# Reading nanobody mutations against ribosomal protein bS20

A single phenylalanine is the only aromatic residue in a largely helical, richly charged site on bS20, a protein of the bacterial small ribosomal subunit. That protein is the target here, and the binder is a nanobody of 118 residues.

Target sequence: MPVTRSAKRQLKKSEKRRERNLYHLTKMKNSIRIFRKRLNDIMQKHIDISDQLKAELESEFRKVVSIISHVASKGVIHKNEANRKISRLNRLFNKVIKQEKS

Starting nanobody: QVKLEESGGGLVQAGGSLRLSCAASGRTSSVYAYGWFRQTPGKERELVAAITPPFDATHYADSVKGRFTISRDNAKSTVYLQMNSLKPEDTAVYYCAARLGLTYYDYWGPGTQVTVSS

The predicted pose of the binder on its target:
């Protein structure tokens, strides 16, 4: 079956949108992975959290949350997924930074 | 395993600006944080600003907030400290430092003198 000019344009737009979404999704996933690794390293290695380290982690947390929210605002992920990711990250962050005990 | 070298220090009048540079080499991909510290005679080194790759989240001492900006150029492996609205109290030796772990700054540059005249 021959491909029309309209069908060719729609395919090209779809591929461009997929590439954009993959770029944003990959950046978000990498940011979460790196930050979670830092938090897990603190817990597993029993690292004492200085005031400076605490301030650094708080700034990093805010940046990662901003990245997740941005990806959702572009429609790459649903708002419910973004909220779930932020909630899980916030729980881990607070457990680590506030040294909360169950 | 990380070498740091500061440049850009000097004499500047109060209210002036100065930009410090820190060239980093070696295992720079392993750095968790870069910091600018300063030391005046008779006092301990004080953290002025820090930046944490790869997010480049920043932290500043209260005494420099709004006047100083830490930044990084990934391609050049260089950390900067832009110092604006300089005061005589900012006179110190400024050190670039790197922390490969989460707690201690293990690598230090030789320092650069900044002198702010009134």

Every structure and outcome below is computed from models of the interface, with nothing measured. Numbering is sequential along each chain and follows no antibody scheme. All mutations are in the binder, whose recognition loops are CDR1, CDR2 and CDR3.

## Arginine in place of Thr52

What does a long, positive side chain do at this CDR2 position?

Prediction: The design underperforms the start in silico by a wide margin. Thr52 rests against the target's Glu56 and Glu60 and hydrogen-bonds to Glu60. With arginine, no reliable complex emerges, suggesting that its bulk outweighs any attraction to these acids.

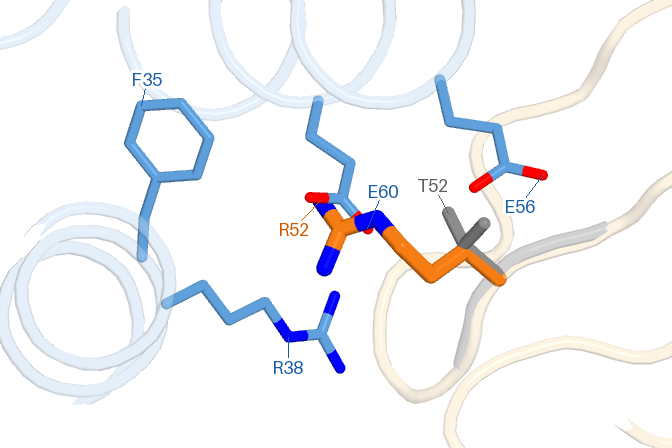
Arginine (orange) in place of Thr52 (gray), overlaid on the earlier pose, with target Phe35, Arg38, Glu56 and Glu60 in blue. Throughout, dashed lines are the polar contacts of just the one model drawn; only those that persist from model to model count as bonds in the text.

## Tyrosine in place of Leu102

How does an aromatic ring fare here in CDR3?

Prediction: It is expected to strengthen binding, and this becomes the best design so far. Leucine touches the target's Ile42 and Ile47. Tyrosine keeps both and also reaches Arg38, Leu53 and Asp41, hydrogen-bonding to the last, so broader coverage probably explains the gain. The binder's Tyr32 also gains contact with target Glu60.

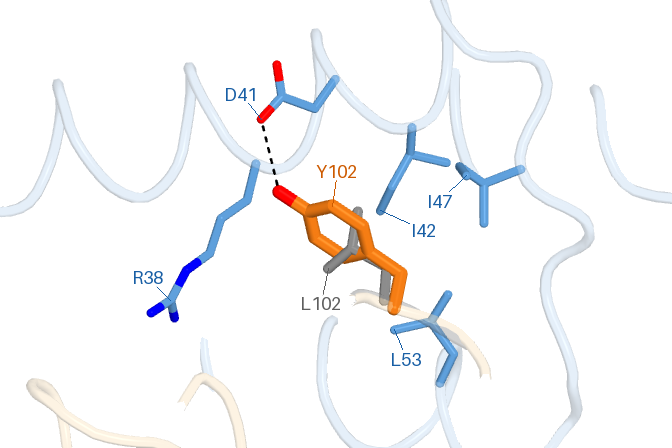
Tyrosine in place of Leu102, with target Arg38, Asp41, Ile42, Ile47 and Leu53.

## Threonine in place of Tyr102

What if this position keeps a hydroxyl but loses the ring?

Prediction: The mutation is predicted to be highly deleterious. The nanobody can no longer be placed with confidence, perhaps because threonine is too short to span the target patch that tyrosine covers.

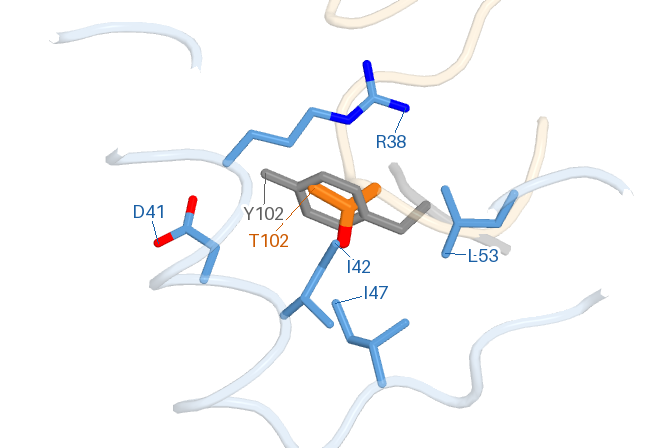
Threonine in place of Tyr102, with target Arg38, Asp41, Ile42, Ile47 and Leu53.

## Phenylalanine in place of Tyr32, proline in place of His59

What follows from changing CDR1 and CDR2 together?

Prediction: The pair is predicted to impair binding severely. Tyr32 lies against target Arg38, Leu53 and Glu60, hydrogen-bonding to Glu60, while His59 touches target Ala55. Phenylalanine lacks the hydroxyl and proline constrains the backbone, so either could account for the uncertain pose that results.

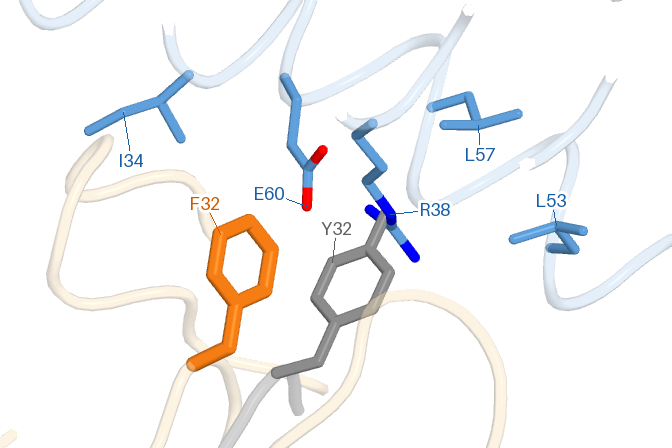
Phenylalanine in place of Tyr32, with target Ile34, Arg38, Leu53 and Glu60.

## Histidine in place of Tyr102

How does a different ring compare?

Prediction: This design greatly underperforms the best design so far in silico. No dependable pose remains. Histidine's smaller, more polar ring probably makes a poor partner for the target's Ile42, Ile47 and Leu53.

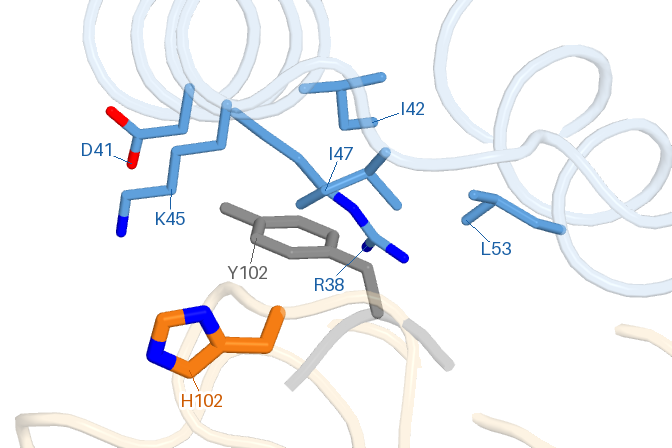
Histidine in place of Tyr102, with target Asp41, Ile42, Ile47 and Leu53.

## Asparagine in place of Tyr32, isoleucine in place of Tyr102

What happens when both tyrosines give way to smaller residues?

Prediction: Modelled binding weakens sharply. Both rings normally meet the target's Arg38 and Leu53, and without them the complex is too uncertain to interpret. The effects of the two mutations cannot be separated.

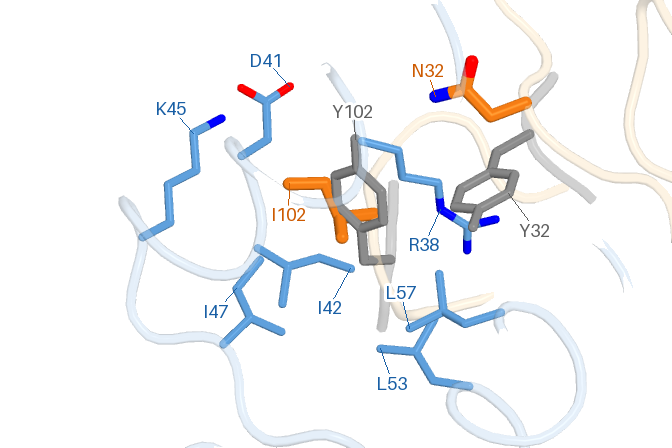
Asparagine in place of Tyr32 and isoleucine in place of Tyr102, with target Arg38, Ile42, Ile47 and Leu53.

## Leucine in place of Thr52

How does a nonpolar side chain fare here?

Prediction: It is predicted to weaken binding. Leucine still touches target Glu60 but gives up the hydrogen bond and the Glu56 contact, while the binder's Phe55 loses target Lys63. Together with the arginine result, this suggests a preference for a small, polar residue.

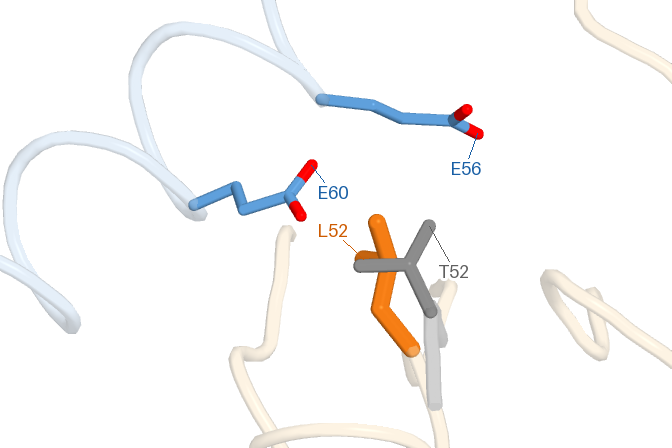
Leucine in place of Thr52, with target Glu56 and Glu60.

## Asparagine in place of Thr58

What does exchanging one polar CDR2 residue for another do?

Prediction: The mutation is predicted to be about neutral and is not kept. Both residues hydrogen-bond to target Ser59 through the backbone, which likely explains why the swap matters little.

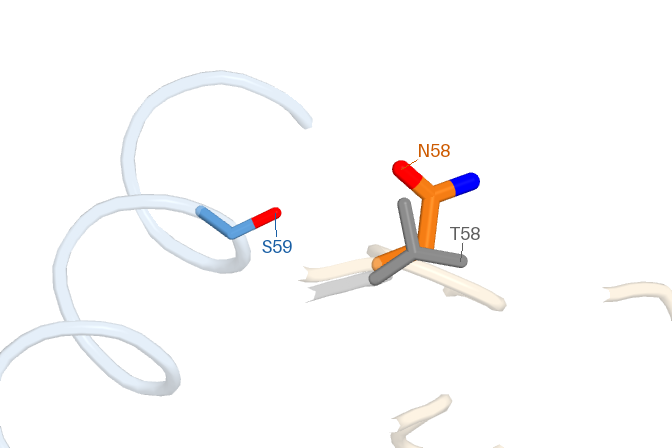
Asparagine in place of Thr58, with target Ser59.

## Aspartate in place of Pro54

What if an acid replaces this CDR2 proline?

Prediction: A large loss of binding is predicted. Aspartate preserves the contact with target Ile34, but the binder's Pro53 loses its backbone hydrogen bond to target Arg38, and Tyr32 parts from target Glu60. Pro54 may hold the loop in a shape that supports these contacts.

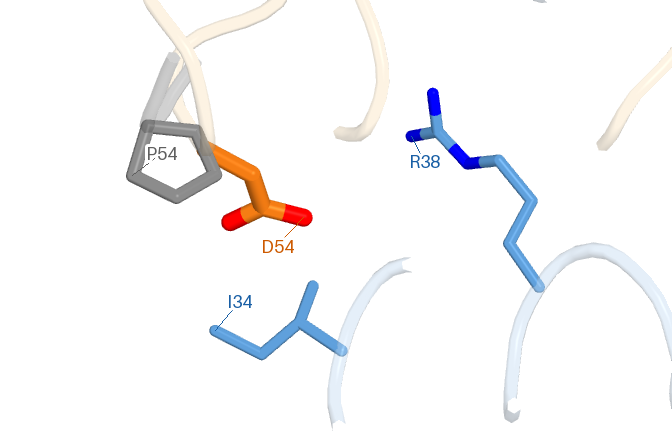
Aspartate in place of Pro54, with target Ile34 and Arg38.

## Glutamate in place of Ala50

How does a longer, charged residue behave at the start of CDR2?

Prediction: The design underperforms badly in silico. Ala50 only grazes target Glu56, and the mutant yields no trustworthy pose. Crowding and repulsion between the two acids are plausible causes.

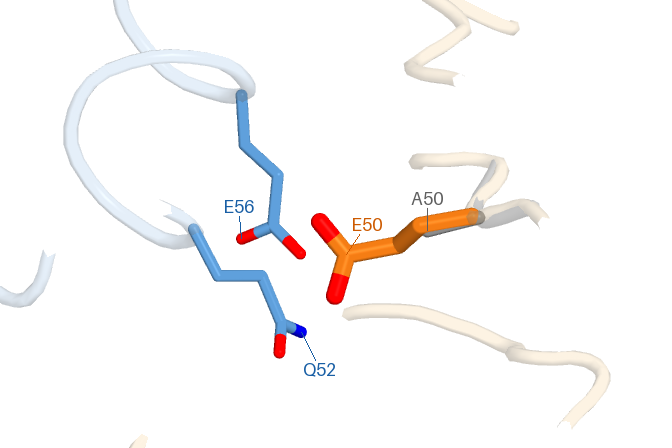
Glutamate in place of Ala50, overlaid on the earlier pose, with target Gln52 and Glu56.

## Glutamate in place of His59

What does the same acid do farther along CDR2?

Prediction: It is predicted to be strongly deleterious. His59 sits against target Ala55, whereas glutamate leaves the nanobody's placement unresolved. The target's neighbouring Glu56 may repel the new charge.

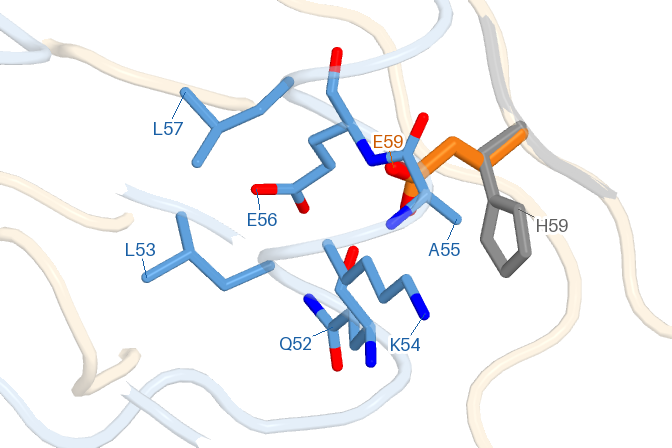
Glutamate in place of His59, overlaid on the earlier pose, with target Gln52, Ala55 and Glu56.

## Glutamine in place of Phe55, alanine in place of Arg99

What comes of replacing a CDR2 ring and a CDR3 charge?

Prediction: These mutations are predicted to weaken binding greatly. Phe55 nestles among target Ser31, Ile34, Phe35, Glu60, Lys63 and Val64, and Arg99 forms a salt bridge with target Glu56. No convincing complex remains, which could reflect the loss of hydrophobic packing, charge pairing or both.

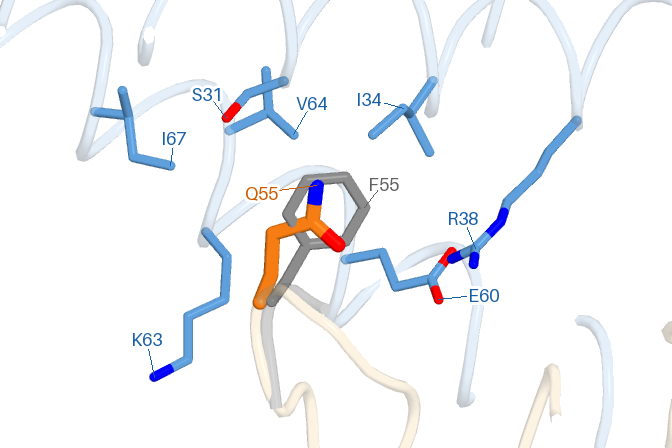
Glutamine in place of Phe55, overlaid on the earlier pose, with target Ser31, Ile34, Lys63 and Val64.

## Histidine in place of Ala57

How does CDR2 respond when a methyl group becomes a ring?

Prediction: Computed binding is heavily impaired. Alanine fits against target Ser59 and Glu60, while the histidine design has no reliable pose, possibly for lack of room beside the helix.

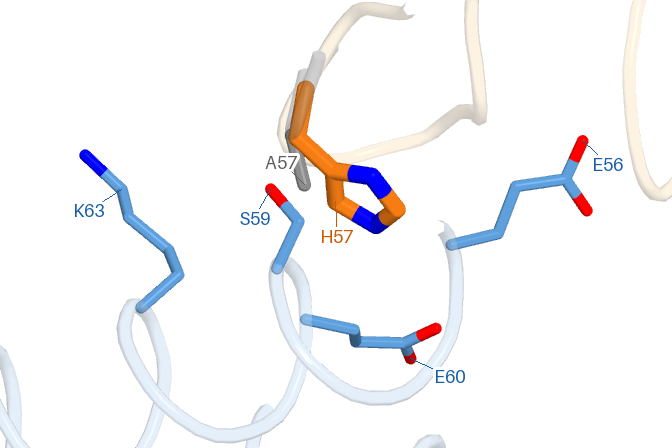
Histidine in place of Ala57, with target Glu56, Ser59, Glu60 and Lys63.

## Alanine in place of Pro53, phenylalanine in place of Tyr102

What if CDR2 loses a proline and CDR3 a hydroxyl?

Prediction: The design far outperforms the best design so far in silico, and both mutations are carried forward. Phe102 keeps target Arg38, Asp41, Ile42 and Ile47, trades Leu53 for Lys45, and drops the hydrogen bond to Asp41. Ala53 makes no lasting contact, and target Arg38 now forms a backbone hydrogen bond with the binder's Gly101 instead. The binder's Arg99 also ends up near Arg38, a normally unfavorable pairing of like charges. The loops may settle more comfortably, but the contacts do not fully explain the gain, and neither mutation can be credited alone.

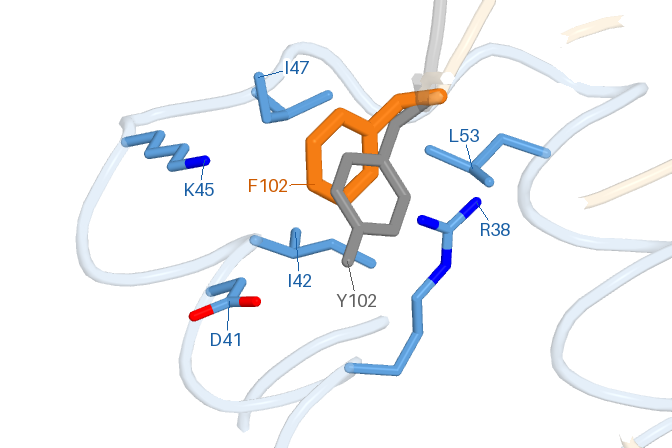
Phenylalanine in place of Tyr102, with target Arg38, Asp41, Ile42, Lys45 and Ile47.

## Isoleucine in place of Phe55, threonine in place of Phe102

How do branched side chains compare with these two rings?

Prediction: The pair is predicted to impair binding. Ile55 meets the same target residues as Phe55, but Thr102 reaches only Ile47 and Leu53, and Tyr32 loses its hold on target Glu60. Ala53 gains a backbone hydrogen bond to target Arg38, and Arg99 no longer sits close to that charge, though apparently neither change makes up for the losses.

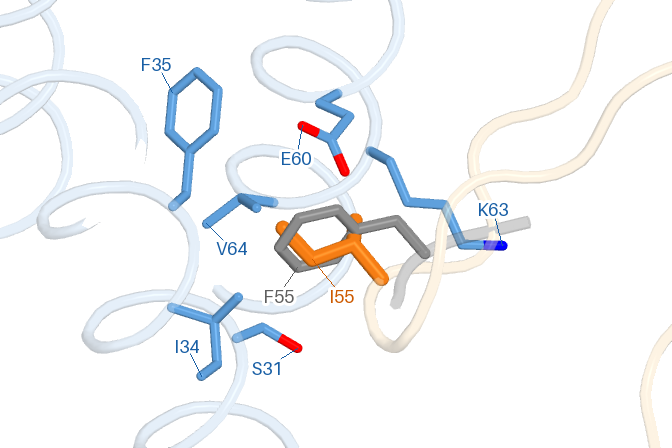
Isoleucine in place of Phe55, with target Ile34, Phe35, Lys63 and Val64.

## Valine in place of Pro54, leucine in place of Phe55

What if these CDR2 neighbours change shape but stay nonpolar?

Prediction: The design underperforms drastically in silico. Val54 still touches target Ile34, but Leu55 loses Ile34 and Lys63, and Tyr32 again separates from target Glu60. This happens even as Phe102 gains target Leu53 and Arg99 leaves target Arg38. Shape seems to matter here as well as hydrophobicity.

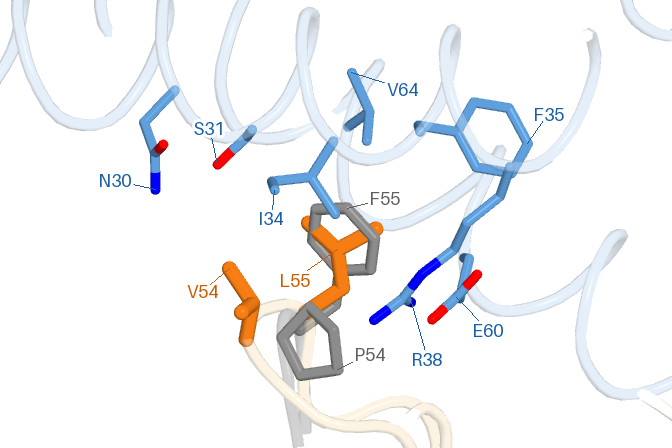
Valine in place of Pro54 and leucine in place of Phe55, with target Ser31, Ile34, Phe35 and Val64.

## Glycine in place of Tyr32

What does removing this CDR1 side chain do?

Prediction: It is predicted to be deleterious. Glycine retains neither tyrosine's packing against target Arg38 and Glu60 nor its hydrogen bond. The interface appears to shift: Phe55 stops packing against target Lys63 and, with Asp56, forms backbone hydrogen bonds to it. His59 replaces Leu47 against target Gln52, and Thr58 loses its bond to target Ser59.

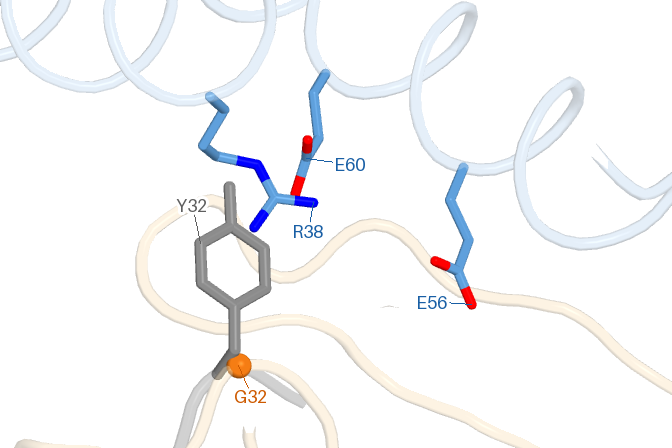
Glycine in place of Tyr32, with target Arg38, Glu56 and Glu60.

## What bS20 wants from a binder

The best design overall has alanine in place of Pro53 and phenylalanine in place of Leu102. It far outperforms the start in silico, with a confidently modelled interface.

Final nanobody: QVKLEESGGGLVQAGGSLRLSCAASGRTSSVYAYGWFRQTPGKERELVAAITAPFDATHYADSVKGRFTISRDNAKSTVYLQMNSLKPEDTAVYYCAARLGFTYYDYWGPGTQVTVSS

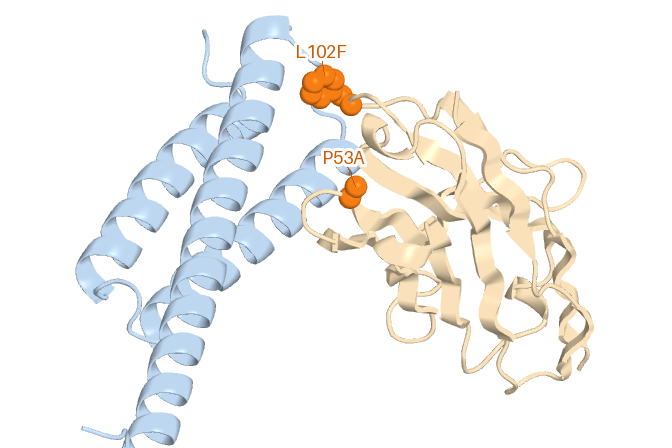
The final complex, with the target pale blue, the binder pale orange and side chains that differ from the start as orange spheres.

The predictions favor two aromatic anchors: phenylalanine at binder position 55, against target Ile34, Phe35 and Val64, and a six-membered ring at 102, against target Ile42 and Ile47. At 102, phenylalanine paired with Ala53 does best. Polar contacts complete the interface, with Tyr32 and Thr52 hydrogen-bonding to target Glu60 and Arg99 pairing with target Glu56.

They also favor keeping proline at 54, alanine at 50 and 57, and histidine at 59, while 58 tolerates asparagine. They disfavor bulk at 52 or 57, acids at 50, 54 or 59, and removing the rings at 32, 55 or 102.